Q: The target is the bacterial tRNA threonylcarbamoyladenosine biosynthesis protein TsaE: MKNRGWVKFTKSEEETRKIGRAIGKGLLPGDIICLVGELGSGKTTITQGIAQGLGVRGSVSSATFKLINEYKGRIPVYHFDLFRLDKLSEVEELGYREYFYNQGVTIIEWAEKMRPLWPEKRMEIELKIISENNREIKITNLIGREINVNGNSGNRDIN

The starting design is a 63-residue minibinder: MTKEEELEELEEFLSDYREGKQYYLNQLKKNPSGVSAKKAKRIIKVLDRLISNTTEEYKKVAQ

In silico complex, binder last:
């Protein structure tokens, strides 16, 4: 059993991105990352880090207008942004199952919009704004194997 | 948020959704069948619904 919880604090976008990079280095095909947090909490920033850790070389930007961005790292990376969706039926219509059960990693911004559909094996990352440049990042790893979540910032192991 | 600021935000959403739709329409022109086309059609359908809903919200705010 390799499920673990962490609470981390960051003082800049780069620190948040570093946590994402550590996570991305450990991801395998089929892994699903659920991002939760208010507007401006750093969901796209940590997504950039995760994509970098997966070896994505190009620009990683908001998926808000395309709803799903696809990137190429060492494996495919599927980036969902559900901000604009208000109904579960809209998430179903996107055909999310095709991405979840594919050879890539899925990273979902505003994942609470599809909470009833969250897979059993997932990583949950909740970002909270503490102050202008400070964030609290709560990570719950339910993937079932160890994943390094260390950046060079304050560490607190909930276990 | 003022009424004018709210309308401007909704216009930005509409512009974004139409840009996203155009992206997928272009993908369909290049690859009109297969798995890629099926994905694009699903996403366009969702974007059309978002455009419709946002247009209605714009009308409500503009009253």
């Amino acid at each position: 059993m390799k499920n673990r919880g962490w609470v981390k604090f960051t003082k800049s976008e780069e620190e948040t991105r570093k946590i994402g990079r550590a996570i991305g280095k450990g991801l395998l095909p089929g892994d699903i990352i659920c991002l939760v947090g208010e507007l401006g909490s750093g969901k796209t920033t940590i997504t950039q880090g995760i994509a970098q850790g997966l070896g994505v070389r190009g620009s990683v930007s908001s998926a808000t207008f395309k709803l799903i961005n696809e990137y190429k790292g060492r494996i495919p990376v599927y980036h969902f942004d559900l901000f604009r969706l208000d109904k579960l039926s809209e998430v179903e219509e996107l055909g999310y199952r095709e991405y979840f059960y594919n050879q890539g990693v899925t990273i979902i911004e505003w994942a609470e919009k599809m909470r009833p559909l969250w897979p059993e094996k997932r990583m949950e990352i909740e970002l909270k704004i503490i102050s202008e440049n400070n964030r609290e990042i709560k990570i719950t790893n339910l993937i079932g194997r160890e994943i390094n979540v260390n950046g060079n910032s304050g560490n607190r192991d909930i276990n | 948020m003022t009424k004018e600021e709210e309308l401007e935000e909704l216009e930005e959403f509409l512009s974004d959704y139409r840009e996203g739709k155009q992206y997928y329409l272009n993908q369909l022109k290049k690859n009109p069948s297969g798995v890629s086309a099926k994905k694009a059609k699903r996403i366009i359908k969702v974007l059309d619904r978002l455009i419709s809903n946002t247009t209605e919200e714009y009308k409500k705010v503009a009253q």

How does it sit on the target?

A: Two binder helices make the contacts. On the first, F13 and Y17 lie against target R84, D16 and E19 against F65, and Y23 and Y24 against K66. On the second, I43, V46, L47 and L50 cover a hydrophobic patch formed by target L67, I68, L85 and L94, while K39, R42, K45 and R49 face an acidic stretch that includes E93 and E98. Every structure and binding effect described here is computed, not measured.

Q: Does Y24->W improve binding over the starting design?

A: No, predicted binding is on a par. Binder Y24 hydrogen-bonds to the backbone of target K66 and I68, and tryptophan keeps only the K66 bond. Elsewhere, binder K45 gains a salt bridge with E93 and Y17 loses its hydrogen bond to R84, so gains and losses may cancel. The start remains the working design.

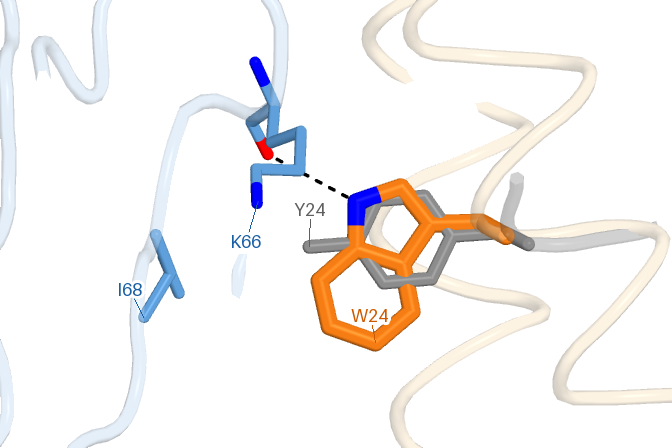
Y24->W beside target K66 and I68, with the old side chain gray, the new one orange and target residues blue. These views use one predicted model apiece and draw its polar contacts as dashes; the description keeps to bonds found in a majority of the models.

Q: Is I43->F with R49->Q harmful or helpful?

A: Harmful, the predictions suggest. Binder I43 rests against target I68, and R49 forms a salt bridge with E93. With both changed, the binder has no reliable placement. The ring may crowd the hydrophobic patch, and glutamine gives up a charge, but either could be responsible. Neither is kept.

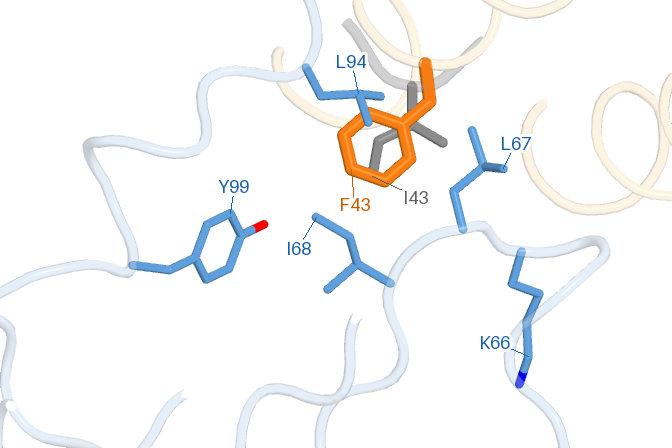
I43->F with target L67, I68, L94 and Y99.

Q: Suppose someone swaps in Y17->L and Y23->F. Is that an upgrade?

A: Yes, a predicted upgrade, and this becomes the working design. Binder Y17 touches and hydrogen-bonds to target R84, whereas leucine makes no lasting contact. F23 lies along K66 as the tyrosine does. Both hydroxyls are evidently dispensable, but the contacts do not explain the gain.

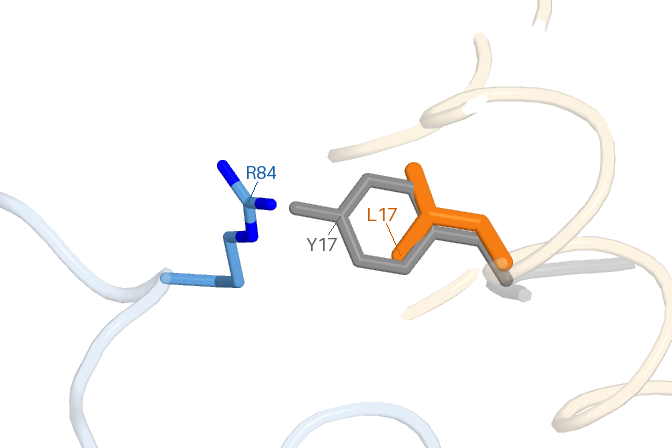
Y17->L beside target R84.

Q: Compared with that working design, do F13->Y and K39->M improve binding?

A: No, predicted binding declines, so both are dropped. Binder residue 13 touches target F65 and R84 with either ring. K39, which in the working design forms a salt bridge with E70, becomes a neutral methionine lying against E98 and Y99. Binder K38 gains a salt bridge with E98, while R42 loses its hydrogen bond to the L94 backbone. Removing a positive charge from this acidic area is a plausible cost, though the tyrosine may contribute.

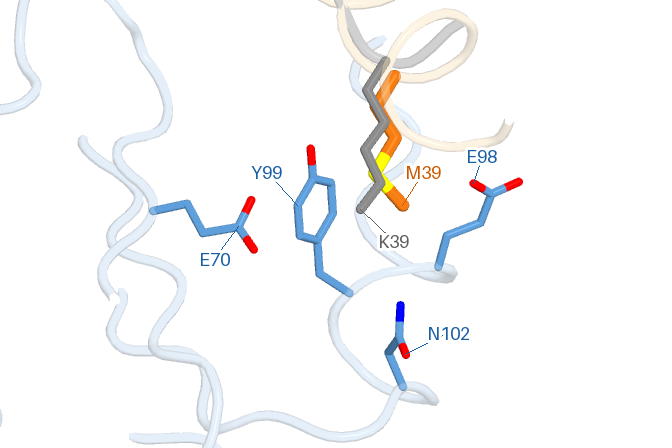
K39->M near target E70, E98 and Y99.

Q: Does L50->W help or harm?

A: It harms, by the prediction, and leucine stays. Binder L50 touches target L85. Tryptophan also reaches L67, R84 and E90, hydrogen-bonding to the last, and binder R49 gains a salt bridge with E90. The broader contact brings no benefit, perhaps because the large ring fits this spot less comfortably.

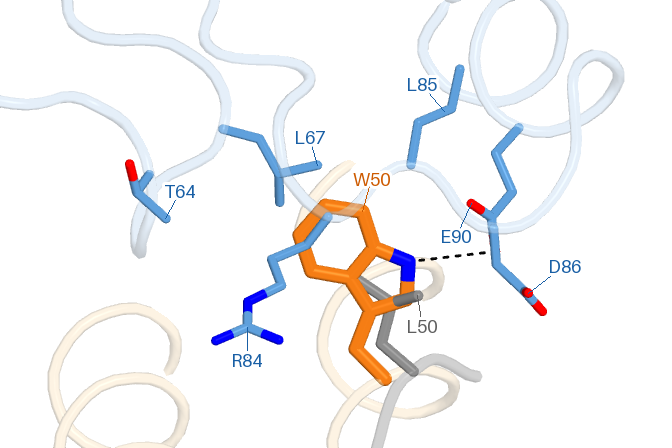
L50->W among target L67, R84, L85 and E90.

Q: Would G20->R with R42->Y be an upgrade?

A: No, a large predicted downgrade, and neither is kept. Binder G20 only grazes target F65 and K66, while R42 bonds to the L94 backbone and pairs with E98. The changed binder cannot be placed with confidence. Tyrosine cannot form that salt bridge, and arginine at 20 may bring unwelcome bulk and charge beside K66. Their effects cannot be separated.

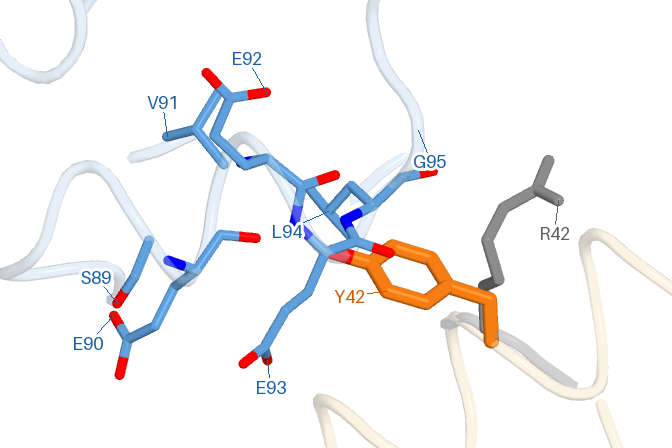
R42->Y, laid onto the earlier design's pose, near target E93, L94 and G95.

Q: Does binding improve with F23->N and L50->F?

A: No, predicted binding declines sharply, and the pair is discarded. Binder F23 lies along target K66 and L50 against L85, but the new design finds no dependable position. Asparagine offers little nonpolar surface to the lysine's carbon chain, and phenylalanine may, like tryptophan, be an awkward shape at 50.

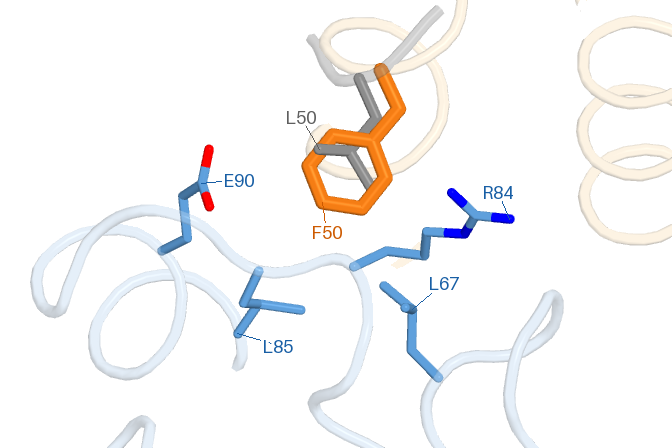
L50->F with target L67, R84, L85 and E90.

Q: Are D16->S and L50->A harmful or helpful?

A: Very harmful in the prediction, so the working design stands. Binder D16 touches target F65 and L50 touches L85; with both shortened, the binding arrangement is uncertain. Alanine may leave a gap beside L85, although serine could share the blame. Together, the substitutions at 50 suggest a need for a medium-sized aliphatic side chain.

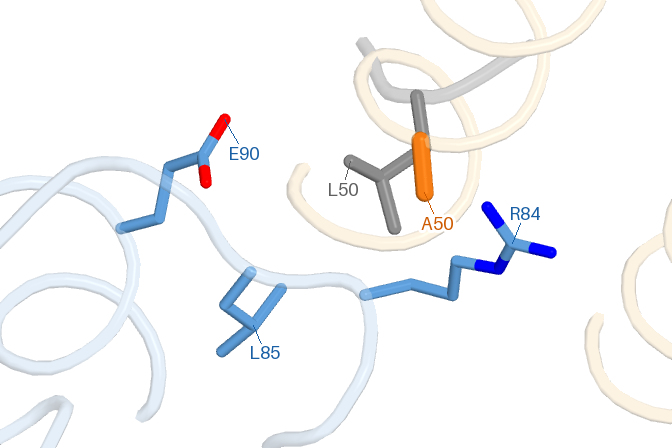
L50->A near target R84, L85 and E90.

Q: Suppose K39->H and L47->M go in. Is that an upgrade?

A: No, a modelled downgrade, and both are left out. Histidine at binder position 39 hydrogen-bonds to target E98 and Y99 but loses the E70 salt bridge. Methionine at 47 keeps the L67 contact and adds K66. Histidine is mostly uncharged, so lost charge is again a suspect, though the flexible methionine might also fit less well.

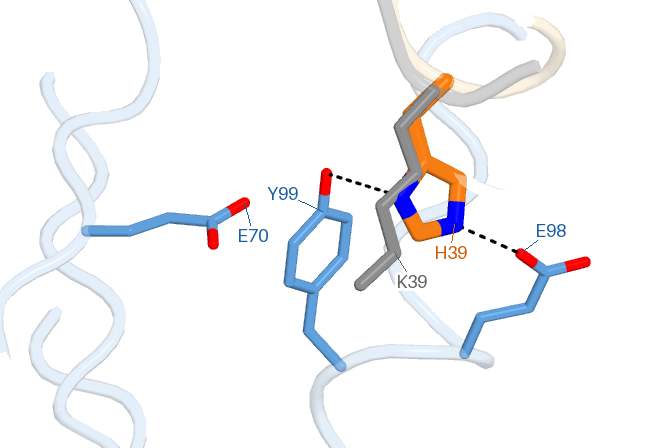
K39->H beside target E70, E98 and Y99.

Q: Does the K39->R version bind better than the working design?

A: Yes, predicted binding improves, and it becomes the working design. Binder R39 keeps the salt bridge with target E70 and the contact with Y99, and adds a salt bridge with E98. R42 also comes to rest against L94. Arginine's broad charged tip seems well suited to engaging both glutamates, which fits the poorer results of the designs with methionine or histidine here.

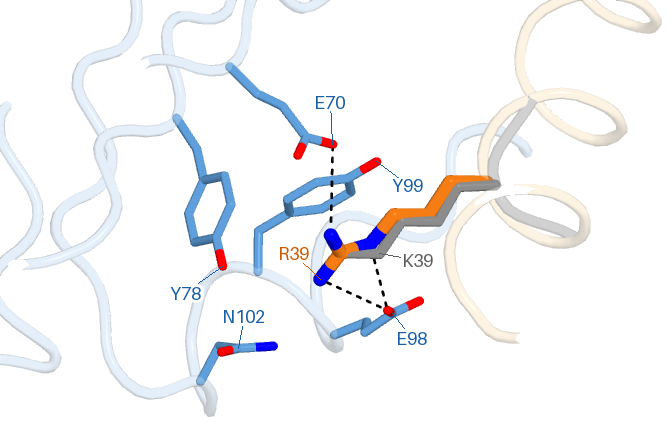
K39->R among target E70, Y78, E98 and Y99.

Q: Is F13->I helpful or harmful?

A: Very helpful, according to the prediction, and it is carried forward. Binder F13 touches target F65 and R84. Isoleucine touches only R84, and binder L17 now settles against F65. The smaller side chain may let the first helix seat better, something the tyrosine tried earlier would not offer.

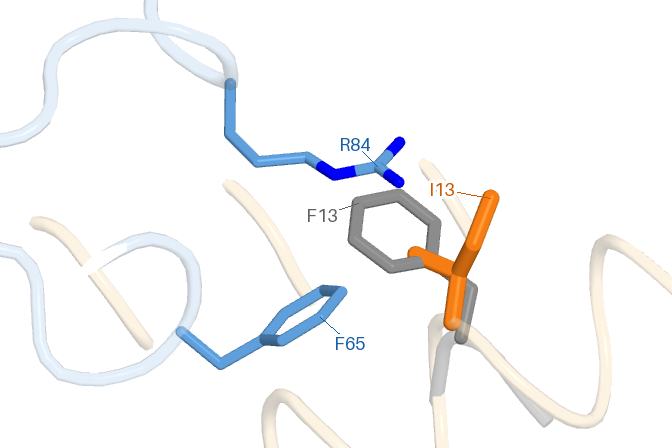
F13->I beside target F65 and R84.

Q: Would swapping in D16->A and Y24->H be an upgrade?

A: Yes, a computed upgrade, and both join the working design. Binder A16 still touches target F65, without holding a charge against its ring. H24 keeps the hydrogen bond to the K66 backbone but loses the one to I68, and binder R39 gains contact with Y78. Alanine also favors a helix, which may help, but neither change can be credited alone.

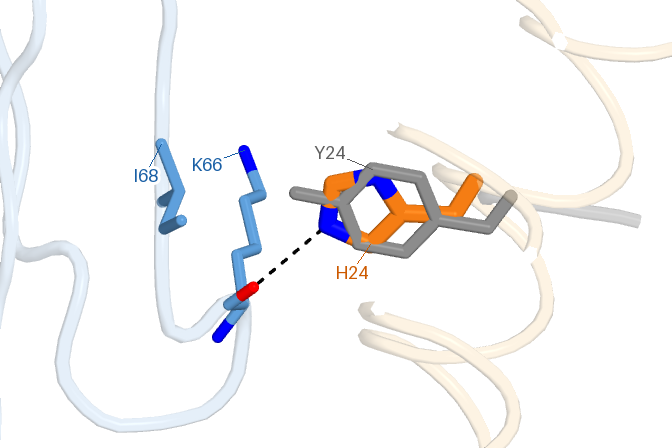
Y24->H beside target K66 and I68.

Q: Do V35->I and L47->F improve binding?

A: No, binding is predicted to decline, so neither stays. Binder V35 hardly reaches target E98, while isoleucine rests against it. Phenylalanine at 47 extends beyond L67 to F65 and K66. The ring may crowd that loop, or the extra hydrophobic bulk may suit E98 poorly. Both designs that replace L47 fare worse, though each carries another change.

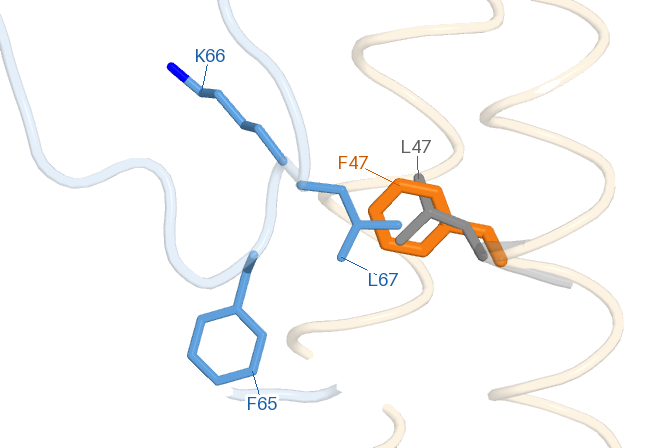
L47->F against target F65, K66 and L67.

Q: Does R49->K harm or help?

A: Neither, as modelled, and arginine stays. In the working design, binder R49 only brushes target E90. Lysine lies against E93 and forms a salt bridge with it. That pairing seems to add little, perhaps because water competes for the charges.

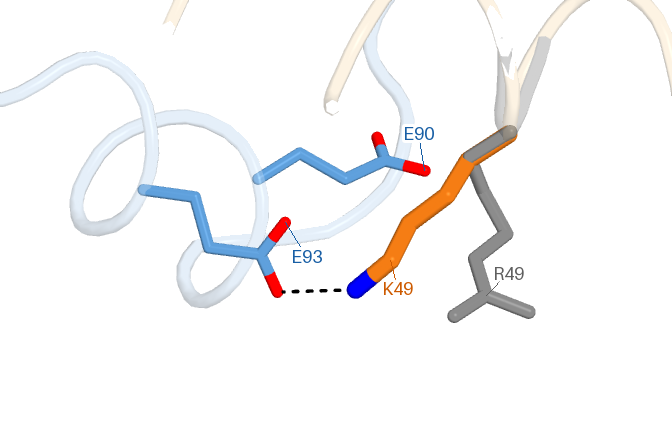
R49->K near target E90 and E93.

Q: Suppose A16->L is swapped in. Is it an upgrade?

A: No, the prediction is more of a wash, so alanine remains. Both side chains touch target F65. This binder position appears to have room for leucine without rewarding its extra surface.

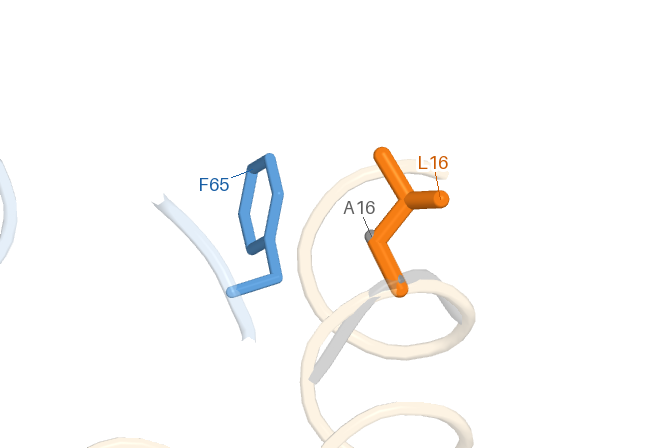
A16->L beside target F65.

Q: Does L17->F improve on the working design?

A: No, predicted binding is about level, and leucine is retained. Binder L17 rests against target F65, and phenylalanine touches R84 as well. Either nonpolar side chain seems adequate here.

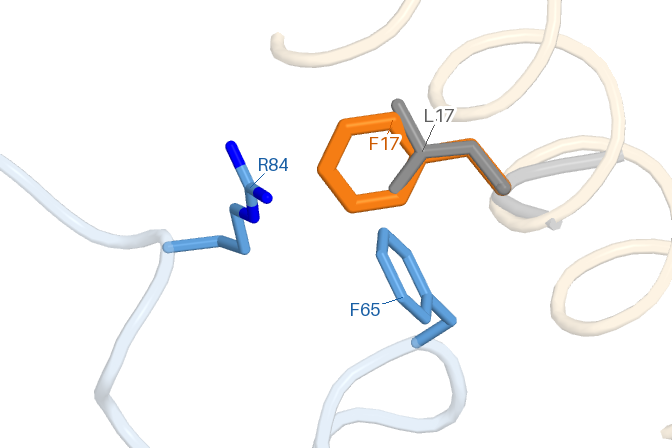
L17->F beside target F65 and R84.

Q: Which design comes out best overall?

A: The one carrying F13->I, D16->A, Y17->L, Y23->F, Y24->H and K39->R. It is predicted to bind far better than the start, with a confidently modelled interface. Its sequence is: MTKEEELEELEEILSALREGKQFHLNQLKKNPSGVSAKRAKRIIKVLDRLISNTTEEYKKVAQ

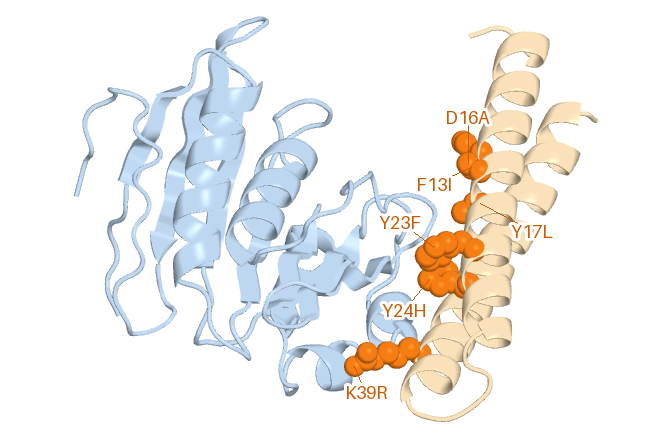
The whole final complex, with the target pale blue, the binder pale orange and the side chains that differ from the start as orange spheres.

Q: What does this target want from a binder?

A: On the first helix, the predictions favor isoleucine over an aromatic ring at binder position 13, beside target R84, and nonpolar side chains at 16 and 17 against F65, with some freedom of size. Along K66, they support a ring at 23 and a side chain at 24 that can hydrogen-bond to the backbone.

On the second helix, they favor arginine at 39, pairing with target E70 and E98, and keeping R42 against E98 and the L94 backbone. Arginine and lysine do equally well at 49. Binder I43, V46, L47 and L50 carry the hydrophobic contact with L67, I68, L85 and L94; V46 is untested, but the others appear best left as medium-sized aliphatic residues.

The predictions discourage aromatic rings in that patch, shrinking L50, enlarging G20 and removing the charge at 39 or 42, though apart from L50->W these warnings rest on paired changes. Good fit and well-placed charge appear to matter more than simply touching more of the target.